Client: An aspartate juts from a helix, among hydrophobic neighbours, at this site on an ASCH domain protein from Micrococcaceae.

The target sequence is: MQRIEFVQPGELRDRIIASVLSGKKTATSRLAAIFDLEQKEISKPGDRYEVVDSNGSVAGIIEIDEVRIMPLADVGEDVSSAEGGFFEGIEDWRRVHVQGWQSYAAAIQGATSDPNWSITDDTPVVVRFFHLVE

The starting nanobody is: QVQLVESGGGLVQAGGSLRLSCAASGFTLPPPIMYWYRQAPGKEREWVAAIARGSGITEYADSVKGRFTISRDNAKNTVYLQMNSLKPEDTAVYYCYVFRGGEYWGQGTQVTVSA

Folding the sequences together gives this model.
């Protein structure tokens, strides 16, 4: 069974996991390029993931319900509202995700041999909708 | 080496159809997603459609939804874009794109839709 890790271990991961376990977080978003960098296939409905806590233990299991692939600019309120109560609308969601995804920018720039590569409105994002499996 | 080769572009009357192909070769690992983009003269490049490998999940820009269909043939390592009910605003150079350890763009194929 595959594993999913939300951010680095620590207080933010713990809050995200609590939101997943309560059923408040039912979606997660990722740059499409990150699947490539990790040499992973795009998730599909029915895939199950072990949710890893800050201690490296399994906190729960989620099952994918739907996968969407869209440019960053097309991600809407249905996504921001499903991401666990951390965002005050889609503009907040976009700002936080673009900022957080900067940690991948150097890896992507190296992979493309383009030091000017950056996240834009046209950058592909994979959104995965899921539910907690008991 | 990695190559993306588009074909199938041309001149067509409004309401007509075209089928674009993108033959992909030289990848050690298949790309997880393949995309079509287009660029009209004087406009920024825009996303048109995407297809995930394996699952076959597809997505479309709102402007083409219901008229365009992305598909693939695993045996030929080829992705297609069936374009129906073409409009003059679909006139553009159409590019195949993948991200697989780098960005790869095809050379593009011109689609011209006359009124």
């Amino acid at each position: 069974m595959q594993r999913i890790e939300f951010v680095q271990p620590g207080e933010l991961r713990d809050r995200i996991i609590a939101s997943v376990l309560s059923g408040k977080k039912t979606a997660t978003s990722r740059l499409a390029a990150i699947f490539d960098l990790e040499q992973k296939e795009i998730s599909k409905p029915g895939d199950r993931y072990e949710v890893v806590d800050s201690n490296g233990s399994v906190a729960g299991i989620i099952e994918i319900d739907e996968v969407r692939i869209m440019p960053l600019a097309d991600v809407g309120e249905d996504v921001s509202s499903a991401e666990g109560g951390f965002f005050e609308g889609i503009e907040d969601w976009r700002r936080v995700h673009v900022q957080g995804w900067q940690s991948y920018a150097a890896a992507i720039q190296g992979a493309t041999s383009d030091p000017n590569w950056s996240i834009t409105d046209d950058t592909p994002v994979v959104v995965r909708f899921f539910h907690l499996v008991e | 080496q990695v190559q993306l080769v588009e074909s199938g572009g041309g001149l067509v009357q409004a309401g007509g159809s075209l089928r674009l192909s993108c033959a992909a070769s030289g990848f050690t690992l298949p790309p997880p997603i393949m995309y079509w983009y287009r660029q009209a003269p004087g406009k920024e490049r825009e996303w048109v459609a995407a297809i995930a490998r394996g699952s076959g999940i597809t997505e479309y820009a709102d402007s083409v939804k219901g008229r365009f269909t992305i598909s693939r043939d695993n045996a030929k390592n080829t992705v297609y874009l069936q374009m129906n009910s073409l409009k003059p605003e679909d006139t553009a150079v159409y590019y195949c794109y993948v991200f697989r350890g780098g960005e790869y763009w095809g050379q593009g194929t011109q689609v011209t839709v006359s009124a």

How do they meet?

Consultant: Every structure and outcome here is computed, not measured. Numbering is sequential along each chain, with no antibody scheme. That aspartate, target Asp36, faces the binder's CDR3 loop, while CDR2 reaches the target strand from Val67 to Ile69. Each trial modifies the best design so far, the template, and is compared with it.

Client: What does Ile57Val do in CDR2?

Consultant: It ranks lower. Binder Ile57 rests against target Val67, and with valine, one carbon smaller, no reliable binding pose emerges. The starting interface may need that extra hydrophobic reach.

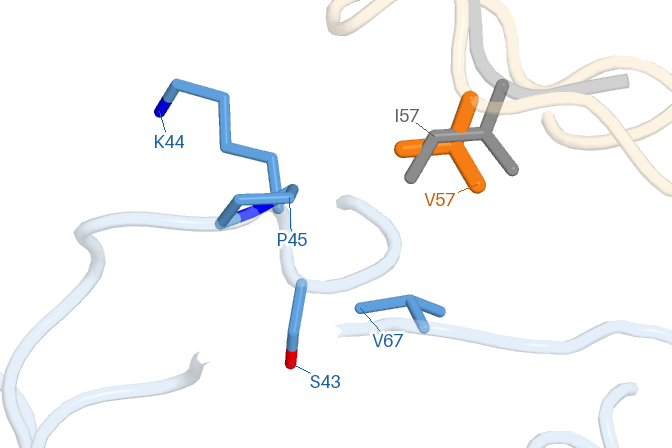
Ile57Val, with the old side chain gray, the new one orange, and target residues including Lys44 and Val67 blue. The close-ups each come from a single predicted structure, whose polar contacts are dashed; only those that persist from model to model count as bonds in the text.

Client: And Ile33Ser/Ile57Gln?

Consultant: The pair underperforms in silico. Binder Ile33, in CDR1, touches target Ile42 and Ile69, and binder Ile57 covers target Val67. With both made polar, the nanobody cannot be placed with confidence. Lost hydrophobic contact is a plausible cause, though neither replacement can be singled out.

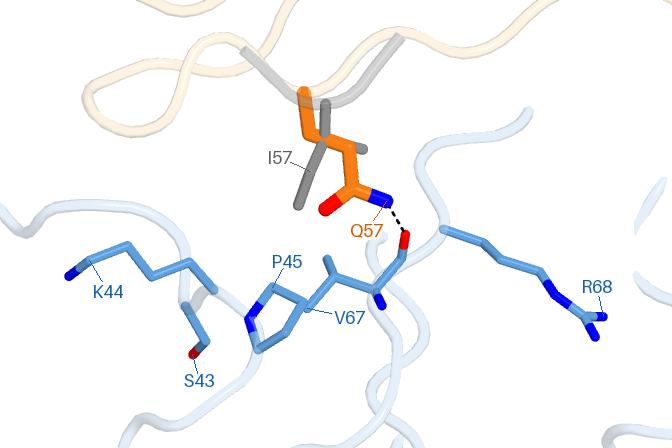
Ile57Gln beside target Lys44, Val67 and Arg68.

Client: How does Tyr35Ile/Ser55Glu fare?

Consultant: It is expected to be a weaker binder. In the template, binder Tyr35 lies against target Pro124 and binder Ser55 against target Lys44; the variant has no dependable pose. Removing a ring from the proline could be responsible, as could crowding the target loop with glutamate.

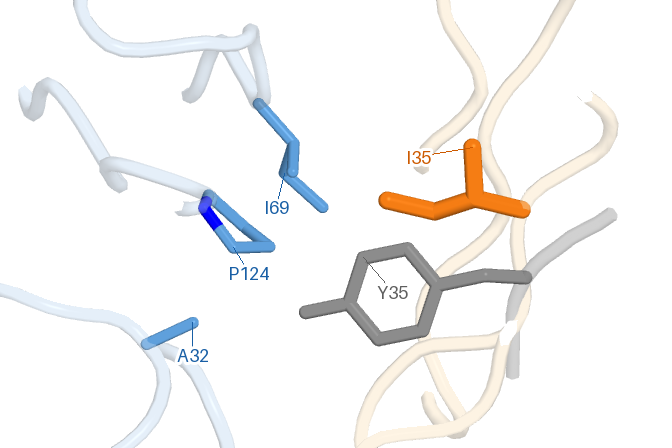
Tyr35Ile with target Ala32, Ile69 and Pro124.

Client: What about Arg100Lys/Gly101Ser in CDR3?

Consultant: It ranks lower, so the starting design remains the template. Both original residues engage target Asp36, arginine through a salt bridge and glycine through a backbone hydrogen bond. The new contacts are uncertain. Lysine keeps the charge but alters its geometry, and serine restricts the backbone, so either might disturb the loop.

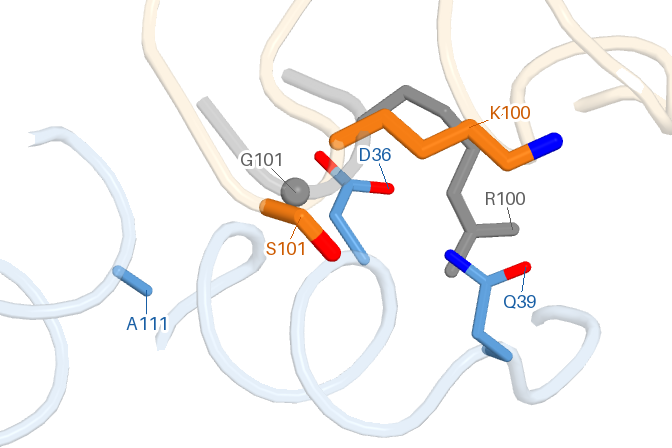
Arg100Lys/Gly101Ser near target Asp36, Gln39 and Ala111.

Client: What happens with Pro32Val/Ile57Val?

Consultant: The modelled interface improves, and this becomes the template. Binder Pro32 only grazes the target, whereas Val32 nestles against target Phe35, Asp36 and Ile42. Its backbone also hydrogen-bonds to Asp36, plausibly through the amide hydrogen that proline lacks. Binder Val57 touches target Lys44 and Ile69 as well as Val67.

Elsewhere, binder Ala50 meets target Ile69 and binder Ser55 bonds to the backbone of target Ile42. Binder Glu59 loses its salt bridge to target Arg68, and binder Gly101 its bond to target Asp36. Since Ile57Val alone ranks lower, the gain appears to depend on Pro32Val.

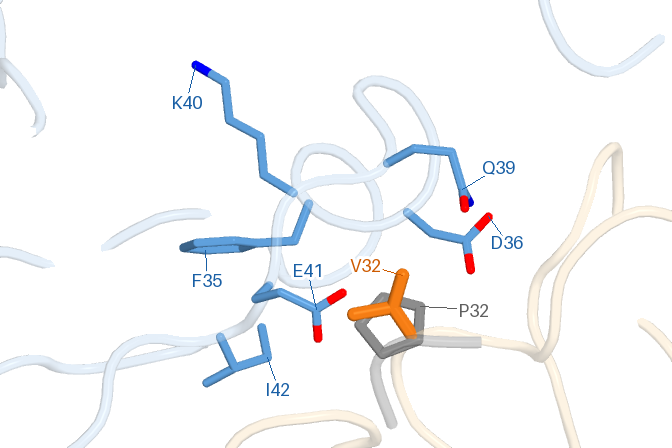
Pro32Val with target Phe35, Asp36 and Ile42.

Client: What does Val32Leu do to this template?

Consultant: It underperforms in silico. Valine's fit against target Phe35, Asp36 and Ile42 gives way to an uncertain pose. Leucine is also hydrophobic, so its greater length or different branching is the likelier problem.

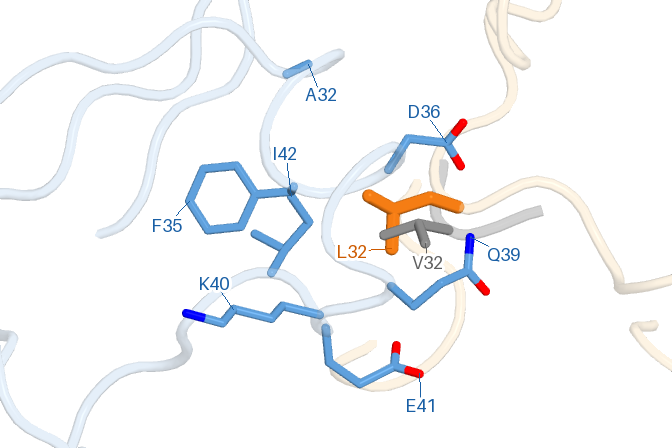
Val32Leu among target Phe35, Asp36, Gln39 and Ile42.

Client: And Leu29Gln, also in CDR1?

Consultant: That ranks higher and is carried forward. Leucine leans on target Gln39, while glutamine only brushes it, and binder Phe99 loses contact with target Thr112. These contacts do not explain the gain, although a polar side chain may suit this edge of the interface.

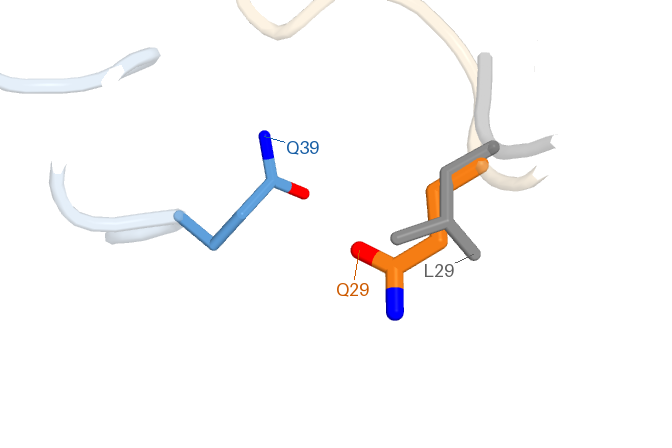
Leu29Gln beside target Gln39.

Client: How about Ser55Leu in CDR2?

Consultant: It is expected to be a much weaker binder. Serine sits against target Lys44 and hydrogen-bonds to the backbone of target Ile42; leucine yields no trustworthy pose. It has no hydroxyl and is probably too bulky so near the target's main chain.

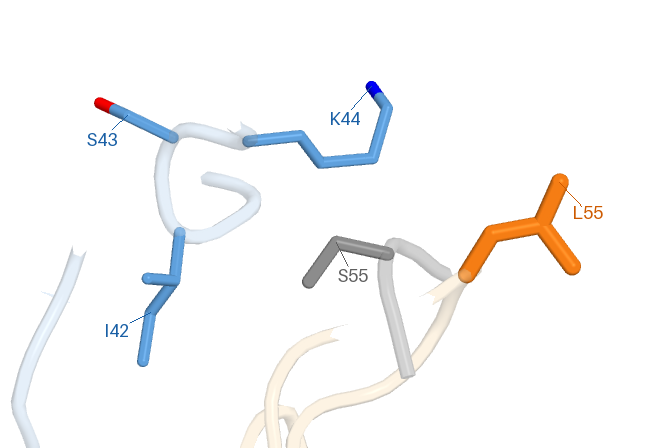
Ser55Leu with target Ile42, Ser43 and Lys44.

Client: What comes of Tyr35Phe?

Consultant: It ranks about the same, and the template keeps tyrosine. Phenylalanine preserves the contact with target Pro124 and adds one with target Ile69. The hydroxyl therefore seems dispensable when the ring remains.

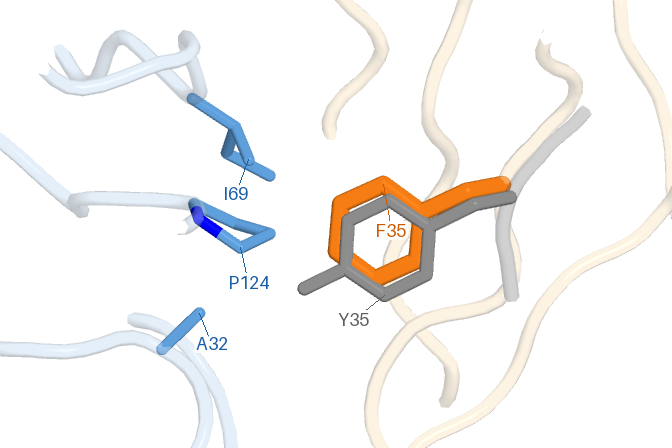
Tyr35Phe with target Ala32, Ile69 and Pro124.

Client: And Tyr104Asp in CDR3?

Consultant: It outperforms the template in silico and takes its place. Neither residue keeps a consistent contact with the target, so the effect is presumably indirect. CDR1 closes around target Gln39, with binder Gln29 and Val32 touching it and the backbone of binder Pro30 forming a hydrogen bond. Meanwhile, binder Ile33 leaves target Ile69, and binder Arg100 gives up its salt bridge with target Asp36.

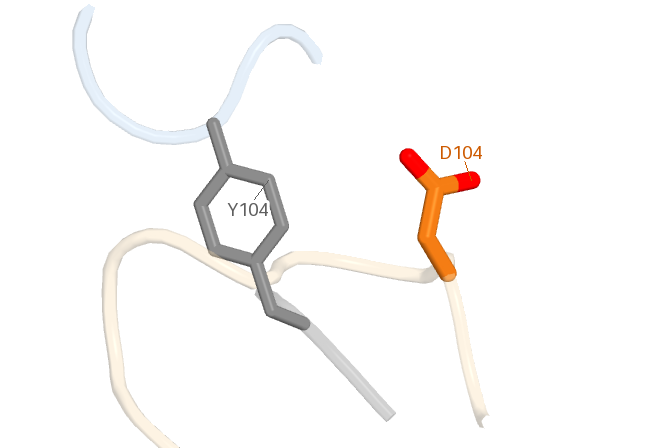
Tyr104Asp, with the old binder laid onto the new pose and no target residue close enough to draw.

Client: How does Val32Leu fare in this setting?

Consultant: The modelled interface deteriorates sharply. Valine contacts target Phe35, Asp36 and Gln39, whereas leucine touches target Asp36 and Ile42 and loses the backbone hydrogen bond. The pose shifts, and binder Gln29 and Pro30 release target Gln39. New contacts, including binder Phe99 with target Trp117, do not compensate. Both leucine trials suggest a space sized for valine.

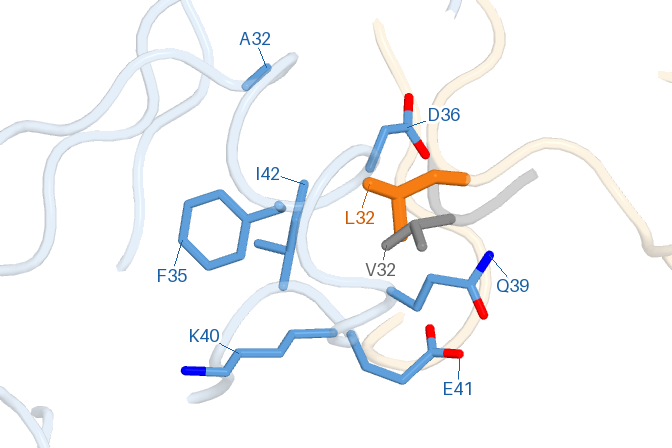
Val32Leu with target Ala32, Phe35, Asp36, Gln39 and Ile42.

Client: What about Phe99His in CDR3?

Consultant: It ranks far lower. Phenylalanine lies among target Ala33, Asp36, Leu37, Ile108, Ala111 and Thr112, a largely hydrophobic patch formed by helices. Histidine reaches only target Ala33 and Trp117, and hydrogen bonds from binder Pro30 and Glu59 disappear. Its smaller, more polar ring probably covers that patch poorly.

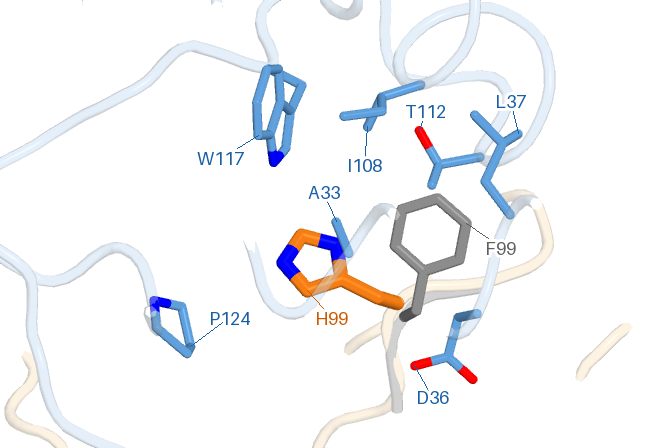
Phe99His among target Ala33, Leu37, Ile108 and Trp117.

Client: What does Gly102Leu do?

Consultant: It underperforms in silico. Glycine skims target Thr112, leucine skims target Thr112 and Ser113, and binder Glu103 loses contact with target Asp114. Such small changes leave the cause unclear, though the loop may accommodate bulk poorly.

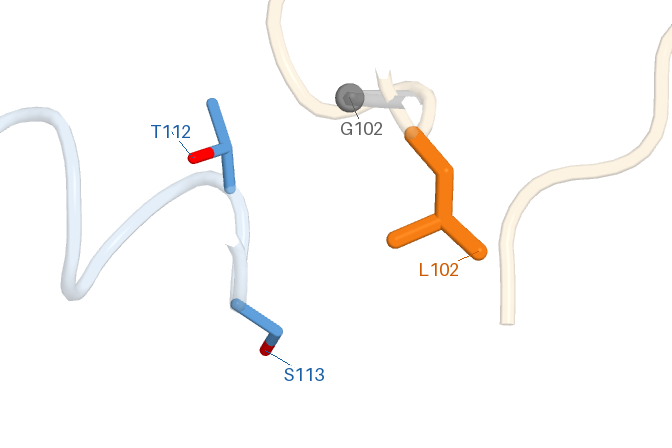
Gly102Leu near target Thr112 and Ser113.

Client: And Glu59Asp in CDR2?

Consultant: This variant is expected to be a stronger binder and becomes the template. By this stage, glutamate again forms a salt bridge with target Arg68, besides touching target Ile69 and bonding to its backbone. Aspartate keeps all of that and also lies against Arg68, while binder Trp47 gains contact with target Met70. The shorter acid may let the nanobody sit closer to the strand.

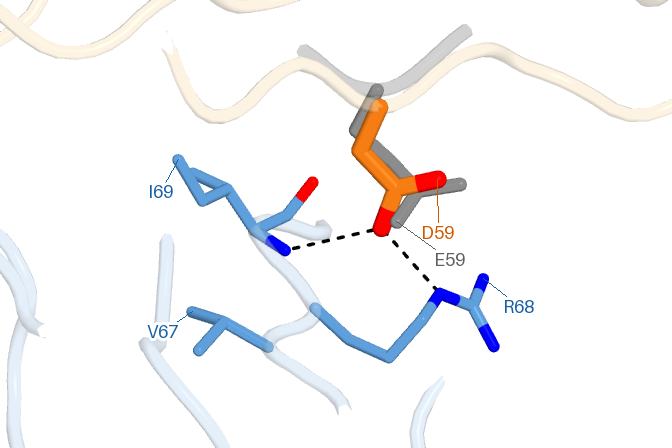
Glu59Asp beside target Val67, Arg68 and Ile69.

Client: How does Gly102Ser compare?

Consultant: Its rank is essentially unchanged, so glycine stays. The faint contact with target Thr112 fades, and serine finds no lasting partner. Considered alongside leucine, this suggests that the position tolerates a small side chain better than a large one.

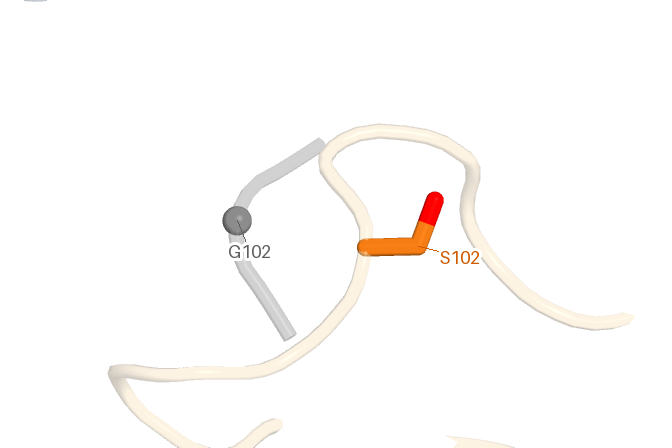
Gly102Ser, with the old binder laid onto the new pose and no target residue near enough to show.

Client: What happens with Asp59Ala/Phe99Asn?

Consultant: The modelled interface deteriorates greatly. Alanine still touches target Ile69 but loses the bond to its backbone and the salt bridge to target Arg68. Asparagine touches target Ala33 and hydrogen-bonds to target Asp36, yet abandons target Leu37, Ile108, Ala111 and Thr112. Binder Pro30 also loses its hydrogen bond. Both replacements plausibly hurt, but their shares cannot be separated.

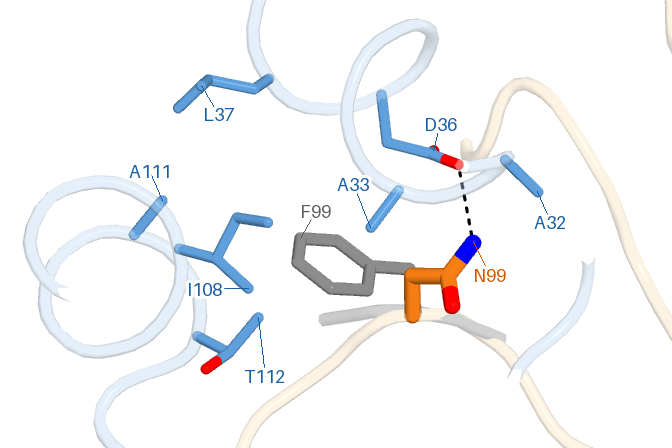
Phe99Asn among target Ala33, Asp36, Leu37 and Ile108.

Client: And Asp59Leu?

Consultant: It ranks far lower. Aspartate pairs with target Arg68 and bonds to the backbone of target Ile69, while leucine leaves the pose unresolved. The two are similar in shape, which points to the missing carboxylate as the likely cause.

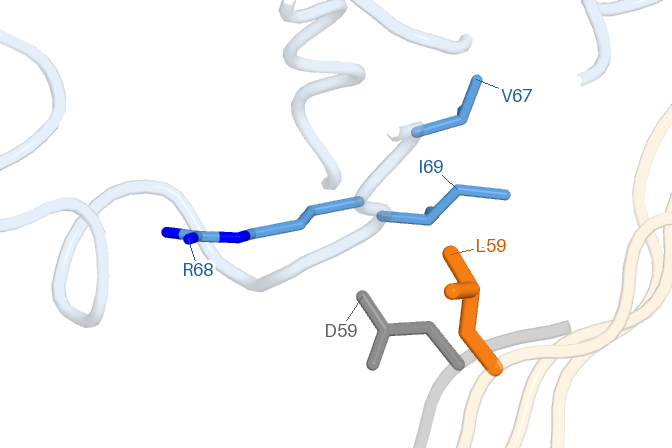
Asp59Leu with target Val67, Arg68 and Ile69.

Client: Which design is best overall?

Consultant: The one carrying Leu29Gln/Pro32Val/Ile57Val/Glu59Asp/Tyr104Asp. It ranks far higher than the start, and its interface is predicted with confidence.

Its sequence is: QVQLVESGGGLVQAGGSLRLSCAASGFTQPPVIMYWYRQAPGKEREWVAAIARGSGVTDYADSVKGRFTISRDNAKNTVYLQMNSLKPEDTAVYYCYVFRGGEDWGQGTQVTVSA

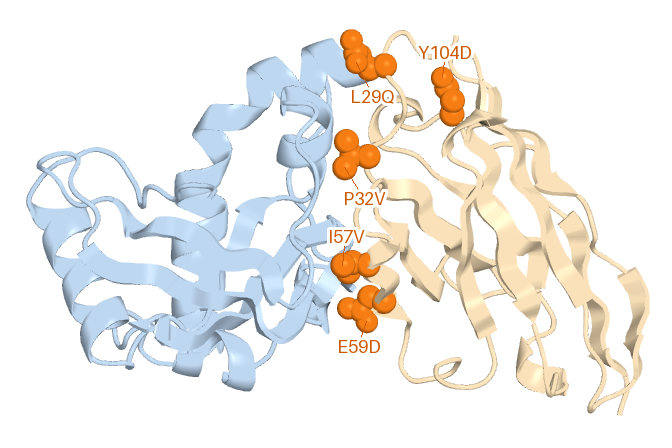
The final complex, with the target pale blue, the binder pale orange and side chains that differ from the start as orange spheres.

Client: So what does this target want from a binder?

Consultant: The predictions favor three main anchors. At binder position 99, phenylalanine covers the hydrophobic patch around target Leu37 and Ile108. At binder 59, a short acid engages target Arg68 and the Ile69 backbone. At binder 32, a compact valine fits against the helix and offers its backbone to target Asp36.

In support, they favor a small hydrogen-bonding residue at binder 55, beside target Ile42, and accept tyrosine or phenylalanine at binder 35, against target Pro124. Binder Gln29 and Asp104 are preferred for less clear reasons. On the binder, the replacements predicted to be worth avoiding are leucine at 32, 55 or 102, a smaller polar residue at 99, and loss of the acid at 59.